# Nanobody substitutions against elongation factor 1-delta

Target, elongation factor 1-delta: MRIGRPKKPVLIAKSSILLVCKPWDDETDMAKLEECVRSVQADGLLWGTSKLVPVGYGIRKLQIACVVEDDKVGTDLLEEEITKFEDYVNPEWIAAFNKI

Starting nanobody (VHH): QVQLQESGGGLVQPGGSLRLSCAASGSISSILDTGWYRQAPGKQRELVAAILSSGGLKYADSVKGRFTISRDNAKNTVYLQMNSLKPEDTAVYYCTADLPREIGPYWGQGTQVTVSS

Computed backbone of the complex, before any changes:
Amino acid sequence: MRIGRPKKPVLIAKSSILLVCKPWDDETDMAKLEECVRSVQADGLLWGTSKLVPVGYGIRKLQIACVVEDDKVGTDLLEEEITKFEDYVNPEWIAAFNKI
Amino acid sequence: QVQLQESGGGLVQPGGSLRLSCAASGSISSILDTGWYRQAPGKQRELVAAILSSGGLKYADSVKGRFTISRDNAKNTVYLQMNSLKPEDTAVYYCTADLPREIGPYWGQGTQVTVSS
Repeated sequence: MRIGRPKKPVLIAKSSILLVCKPWDDETDMAKLEECVRSVQADGLLWGTSKLVPVGYGIRKLQIACVVEDDKVGTDLLEEEITKFEDYVNPEWIAAFNKI
Repeated sequence: QVQLQESGGGLVQPGGSLRLSCAASGSISSILDTGWYRQAPGKQRELVAAILSSGGLKYADSVKGRFTISRDNAKNTVYLQMNSLKPEDTAVYYCTADLPREIGPYWGQGTQVTVSS
């Protein structure tokens, strides 16, 4: 059992997550969409780099990375907060990946 | 796993018509943005027509008024009605579809359309 773990400094378990946010159409202001996503703040959440990925039809998805502390931030929380920006983000098509 | 299968291509005379179909199969709940690209020999792939998830329609200028895109959501099938075909429409036509919660779009293998006298 894990009882009796060594008295070491606590390791903070973290994950690197890649979020993929999809606009409603090709007229969506993607800079504003990214601004909305980055406005989501939580203890243990750090936004990283991003890029716009063309997927055809004039549509671009926002791929944006973040690092989260596993005990504080989950992908469900991120998806829930991001989908509140209904004018920009298509809530049915947000994808999230959890690593580590 | 999702597969897109195009059908309906072939040889047709100028001024003729063809109807392309793209059937999506596999573990899918819905199709989001979807459409058709084409690629002629020696040319870059170009958008022909699309249905956006908003319901908006897009057409390349070269096909407006001649081509009509439509979909049947119950069958997960996308159609391209091509009328008044021209030799310049000769190409391999590819169906594409974007699906919920996936990073990349899916592509079919393509169907040849040849418009020649």

The modelled site on the target comprised strand residues, including Val20, Lys22, Val55, Ile59, Lys61 and Trp93, and loop residues, including Trp24, Asp25, Asp26, Glu27, Tyr57, Asn90 and Glu92. All structures and binding effects were computed and scored by a model, not measured. Each mutant was built on and compared with the template, the best design up to that point. Substitutions were always in the binder, and numbering ran sequentially along each chain, without an antibody scheme.

1. Leu32Val and Asp33Gly altered CDR1 of the starting design, which had no reliable placement on the target and so no assignable contacts. Predicted binding was reduced. The mutant could not be placed either, leaving the difference unexplained.

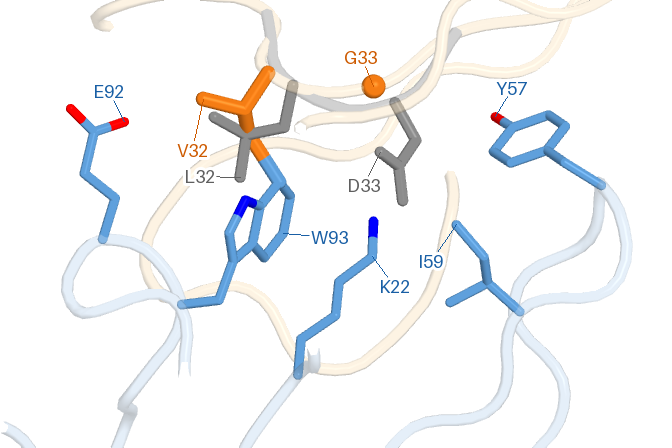
Leu32Val and Asp33Gly near target Lys22, Tyr57 and Trp93, with old side chains in gray, new ones in orange and target residues in blue. Throughout, dashed lines are the polar contacts of just the one model drawn; the description keeps to bonds found in a majority of the models.

2. Leu32Val was paired with Gly56Arg in CDR2, again with no earlier contacts to go on. Predicted affinity rose sharply, and this mutant became the template. A defined complex emerged in which Arg56 formed salt bridges with target Asp26 and Glu27 and lay against the latter, while Val32 only grazed target Asn90 and Glu92. A long, positive side chain suited that acidic loop and was the likelier contributor, although it was not tested alone.

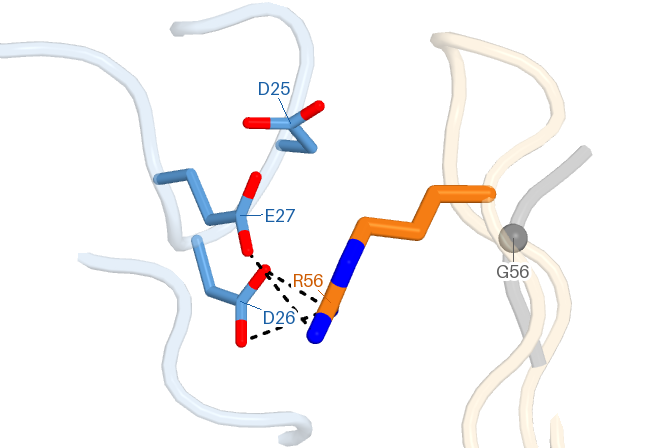
Gly56Arg beside target Asp25, Asp26 and Glu27.

3. Val32Ile and Pro100Arg replaced a CDR1 valine that brushed target Asn90 and Glu92 and a CDR3 proline that rested on Glu92. The mutant was inferior by the score. Ile32 reached target Trp93 and Arg100 stayed against Glu92. Binder Asp33 gained a salt bridge to target Lys22, but binder Asp98 lost its bridge to Lys61 and binder Leu99 its backbone hydrogen bond to Lys22. The CDR3 losses may have outweighed the gains.

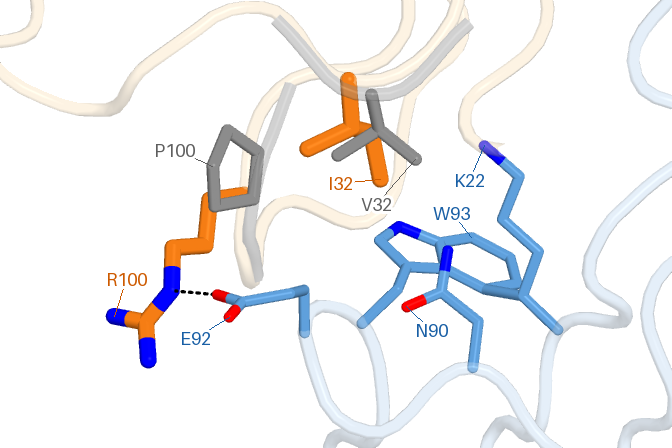
Val32Ile and Pro100Arg with target Lys22, Asn90, Glu92 and Trp93.

4. Val32Ile was combined with Ser54His and Leu57Thr in CDR2. Ser54 had lain against target Trp24 and Asp25, hydrogen-bonding to both, to Trp24 backbone to backbone. Val32 had made marginal contact and Leu57 nothing consistent. Predicted binding was greatly reduced, and the model no longer settled on a complex. Disturbing the serine's bonds was one possible cause among three changes.

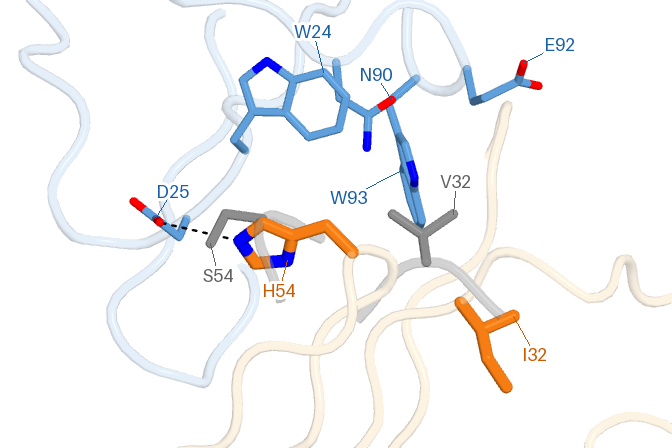
Ser54His and Val32Ile with target Trp24, Asp25, Glu92 and Trp93.

5. Ser54Trp and Arg101Lys changed the same serine and a CDR3 arginine that had formed a salt bridge with target Glu79 and a hydrogen bond to the target's Trp93 backbone. The pair was predicted to destabilize the complex severely. No dependable arrangement remained. Tryptophan may have been hard to accommodate, and lysine, though still positive, lacked arginine's broad array of hydrogen-bond donors.

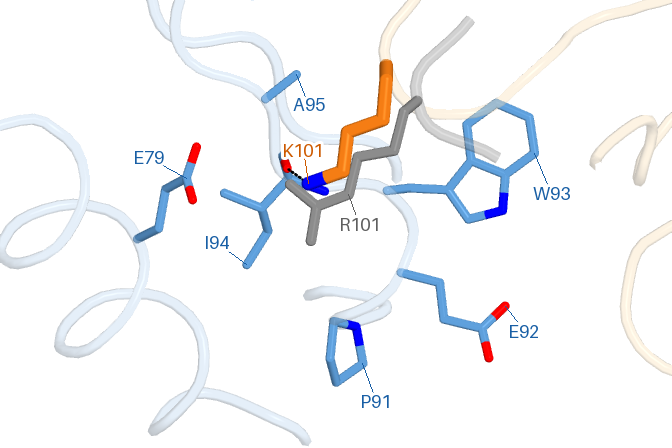
Arg101Lys near target Glu79, Glu92 and Trp93.

6. Ser54Met removed the hydroxyl beside target Asp25, and Asp98Lys reversed a CDR3 charge that had paired with target Lys22 and Lys61. Predicted affinity fell steeply, and the binder's position became uncertain. Repulsion from the two target lysines was a plausible reason, though methionine may have contributed.

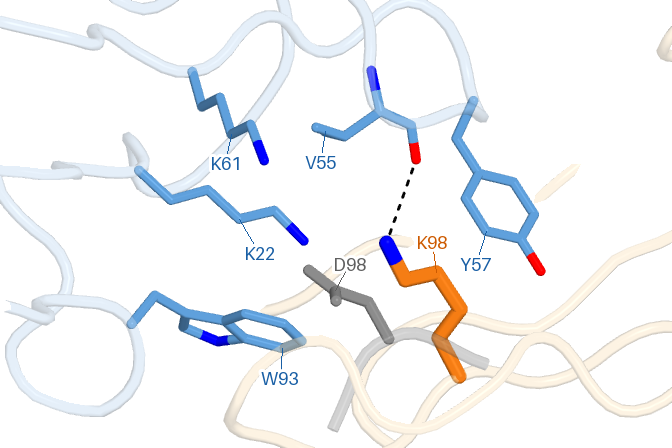
Asp98Lys with target Lys22, Tyr57 and Lys61.

7. Leu52Val, Ser53Phe and Leu99Val came together. Leu52 had sat against target Asp25, Asp26, Tyr57 and Ile59, Ser53 had hydrogen-bonded to target Trp24 and Asn90, and the Leu99 backbone to target Lys22. The mutant was far inferior by the score and had no well-defined complex. Shortening residue 52 probably cost packing, while phenylalanine could not supply serine's hydroxyl.

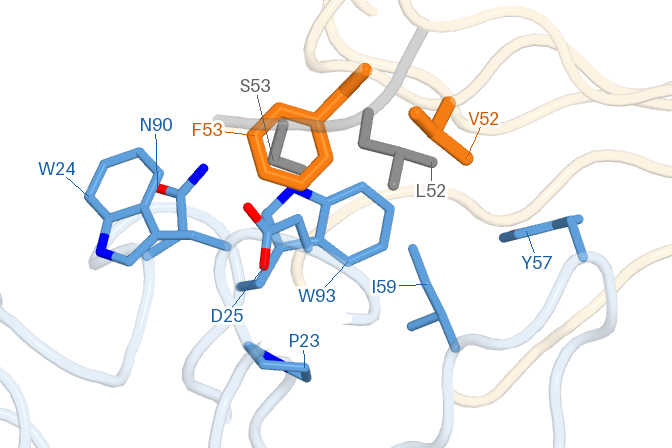
Leu52Val and Ser53Phe among target Trp24, Asp25, Tyr57, Ile59 and Asn90.

8. Ile28Thr, at a CDR1 position without lasting contact, accompanied Pro100Arg and Arg101Tyr, where proline had met target Glu92 and arginine target Glu79 and Trp93. Predicted binding was reduced. Arg100 bonded to the Glu92 backbone and leaned on Glu92 and Trp93, but Tyr101 merely skimmed target Ile94 and Ala95. New packing by binder Asp98 on target Val55 and binder Ile103 on target Phe97 apparently did not repay the lost salt bridge.

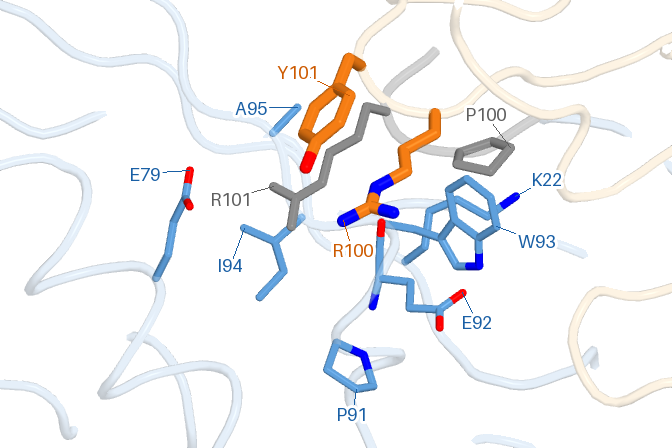
Arg101Tyr and Pro100Arg with target Glu79, Glu92, Trp93, Ile94 and Ala95.

9. Asp33Glu, Pro100Lys and Glu102Gln changed residues that had touched target Tyr57, Glu92 and, through a backbone hydrogen bond, Lys22, respectively. There was a large fall in predicted affinity. With no trustworthy structure, the contacts could not show whether the longer acid in CDR1 or the more positive CDR3 was responsible.

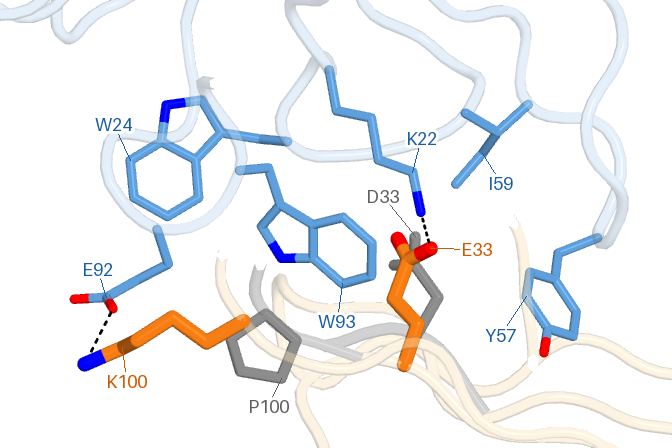
Asp33Glu and Pro100Lys near target Lys22, Tyr57 and Glu92.

10. Leu52His, Thr96Tyr and Arg101Lys were introduced together. Thr96 in CDR3 had packed against and hydrogen-bonded to target Tyr57, which Leu52 also touched, and Arg101 had paired with target Glu79. Predicted binding was strongly reduced, leaving no clear binding geometry. A bulky ring at 96 and a more polar residue at 52 may have spoiled the fit around Tyr57.

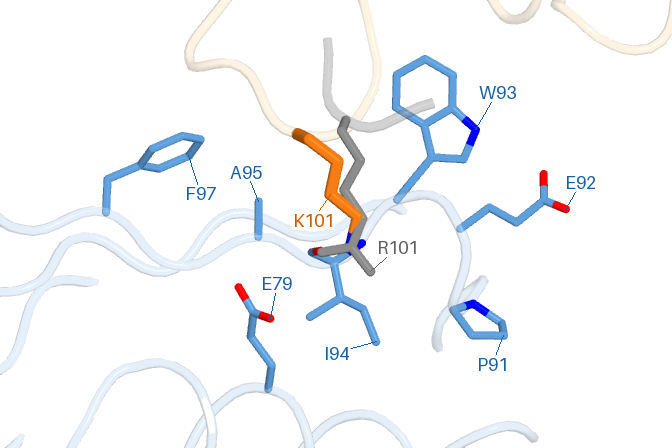
Arg101Lys with target Glu79, Trp93 and Phe97.

11. Val32Tyr and Thr34Met enlarged CDR1 residues in faint contact with the target, the first at Asn90 and Glu92 and the second at Tyr57, while Arg101Tyr removed the partner of target Glu79. The mutant was far inferior by the score and could not be placed reliably. Because mutant 8 had kept a defined complex with Tyr101, crowding in CDR1 was a possible added cost.

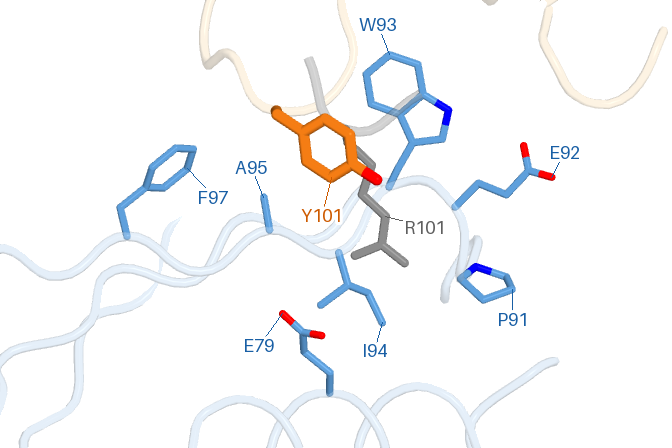
Arg101Tyr beside target Glu79, Trp93 and Ala95.

12. Ser53Tyr and Arg101Asn replaced the serine bonded to target Trp24 and Asn90 and the arginine bonded to target Glu79 and Trp93. Predicted affinity fell. Tyr53 lay against Trp24 and Asn90 without the hydrogen bonds, and Asn101 hardly reached target Trp93, Ile94 and Ala95. Binder Pro100 gained packing on Trp93, while binder Ser54 lost its packing on Trp24. Surface contact seemed a poor exchange for polar bonds.

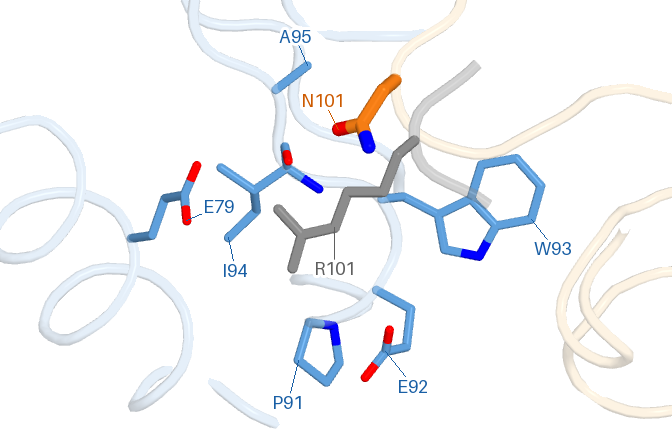
Arg101Asn with target Glu79, Trp93, Ile94 and Ala95.

13. Leu52Phe and Pro105Leu changed the leucine lying against target Asp25, Asp26, Tyr57 and Ile59 and a CDR3 proline just in reach of target Val55 and Tyr57. Predicted binding was greatly improved, and both were carried into the template. Phe52 kept all four neighbours, and Leu105 packed against Val55 and Tyr57. Binder Val32 settled onto target Lys22, Glu92 and Trp93, although binder Ser54 lost its hydrogen bonds and its packing on target Trp24. Fuller hydrophobic cover around Tyr57 was the likely benefit, from either substitution or both.

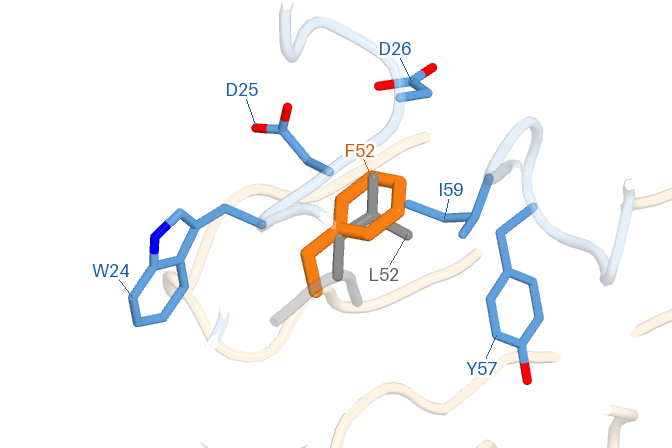
Leu52Phe among target Asp25, Asp26, Tyr57 and Ile59.

14. Gly35Phe and Ser53Asn replaced a CDR1 glycine whose backbone had bonded to target Tyr57 and the serine bonded to target Asn90. They were predicted to destabilize the complex greatly, and no settled orientation was found. A ring where there had been no side chain may have obstructed Tyr57, though the asparagine's effect could not be separated.

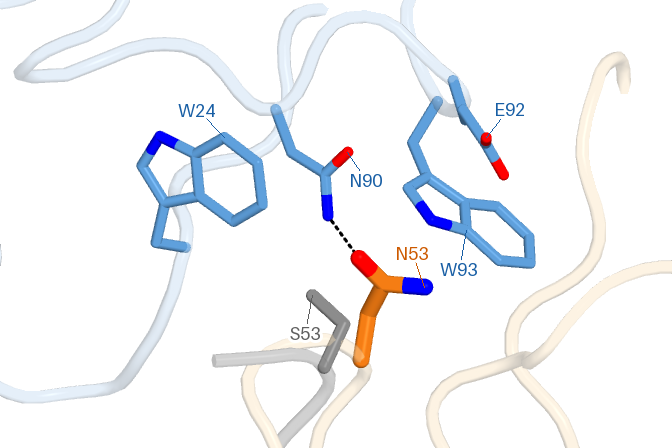
Ser53Asn near target Trp24 and Asn90.

15. Val32Asn and Arg56Lys changed the valine against target Lys22, Glu92 and Trp93 and the arginine that by then bridged target Asp25, Asp26 and Glu27. Predicted binding was reduced. Asn32 retained only Trp93, and Lys56 bridged only Asp26 and Glu27. Binder Asp33 and Ser54 gained contacts, but CDR3 lost backbone bonds to target Trp93 and packing on target Val20. Lysine probably spanned the acidic loop less well, and polar asparagine may have packed less well than valine.

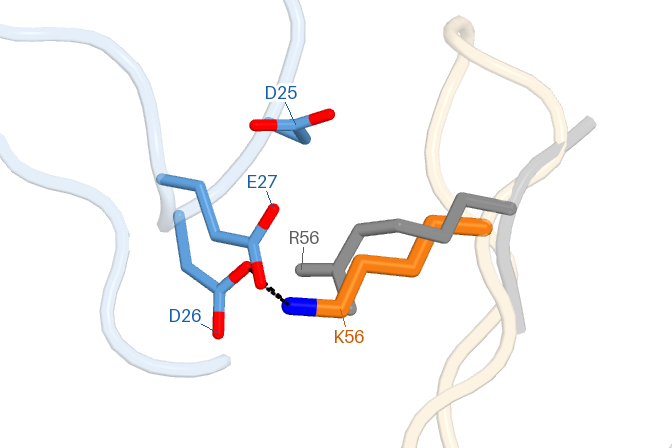
Arg56Lys beside target Asp25, Asp26 and Glu27.

16. Val32Ile, Ser54His and Pro100Arg were combined. Val32 had rested on target Lys22, Glu92 and Trp93, whereas Ser54 and Pro100 only grazed target Trp24 and Trp93, respectively. The mutant was superior by the score and became the template. His54 lay against target Trp24 and Asp25 and hydrogen-bonded to Asp25. Ile32 and Arg100 both met Glu92, with Arg100 bonding to its backbone, while binder Leu105 lost its packing on target Val55. All three substitutions had appeared in inferior mutants, so context evidently mattered. Histidine may have fitted here because, unlike in mutant 4, the serine had no hydrogen bonds left to lose.

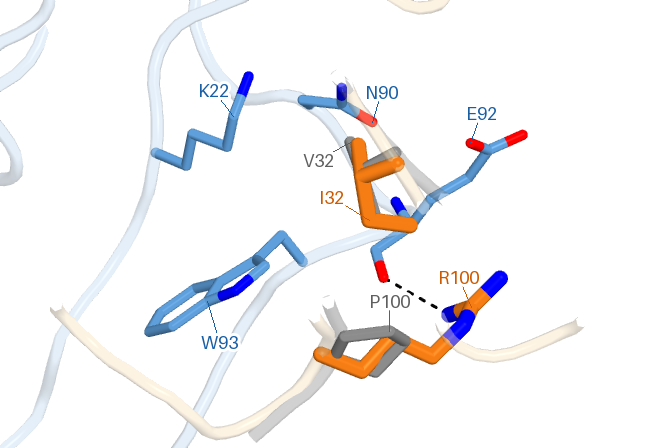
Val32Ile and Pro100Arg near target Lys22, Asn90, Glu92 and Trp93.

17. Phe52Lys and Arg100Lys replaced the ring against target Asp25, Asp26, Tyr57 and Ile59 and the arginine bonded to target Glu92. Predicted affinity fell sharply. Lys52 formed a salt bridge with Asp26 but gave up the packing, and Lys100 made only glancing contact. Binder Arg56 lost its own bridge to Asp26, and both it and His54 lost packing on the acidic loop. Salt bridges gained from binder Asp98 to target Lys22 and binder Arg101 to target Glu79 did not compensate. Lys52 probably competed with Arg56 while uncovering a hydrophobic patch.

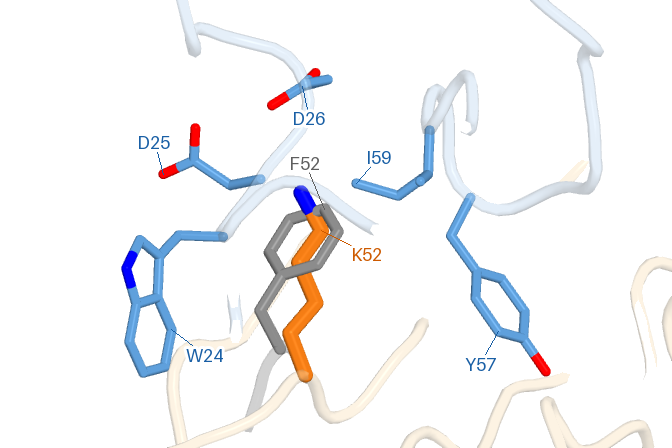
Phe52Lys with target Asp25, Asp26, Tyr57 and Ile59.

The best design was mutant 16, far superior to the start by the score and with a confidently modelled interface. It carried Leu32Ile, Leu52Phe, Ser54His, Gly56Arg, Pro100Arg and Pro105Leu.

Final sequence: QVQLQESGGGLVQPGGSLRLSCAASGSISSIIDTGWYRQAPGKQRELVAAIFSHGRLKYADSVKGRFTISRDNAKNTVYLQMNSLKPEDTAVYYCTADLRREIGLYWGQGTQVTVSS

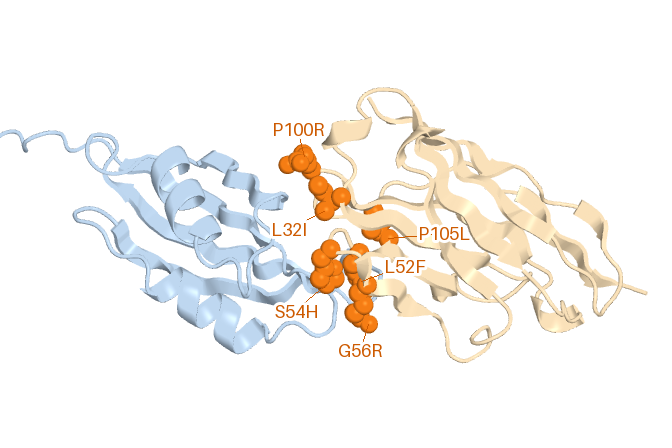
The whole final complex, with the target in pale blue, the binder in pale orange and side chains that differ from the start as orange spheres.

Overall, the predictions favored a binder that enclosed target Tyr57 and met the Asp25 to Glu27 loop with positive charge. Around the tyrosine, the binder supplied hydrophobic Phe52 and Leu105, framework Tyr37 and Leu47, and backbone bonds from the small residues Gly35, Thr96 and Ala97. At the acidic loop, the favored arrangement was arginine at binder position 56, supported by Lys58 and His54. Binder Asp33 and Asp98 provided negative partners for target Lys22 and Lys61, binder Ser53 bonded to target Asn90, and an aliphatic residue at 32 joined Arg100 against target Glu92.

The predictions disfavored mutants with a smaller or polar residue at binder position 52, a positive charge at 98, bulky rings at 35 or 96, or any tested replacement of Ser53. Every mutant lacking Arg101 was also inferior by the score, although that residue was not among the final contacts. These preferences were all inferred from combined substitutions, and those at 32, 54 and 100 appeared to depend on the surrounding sequence.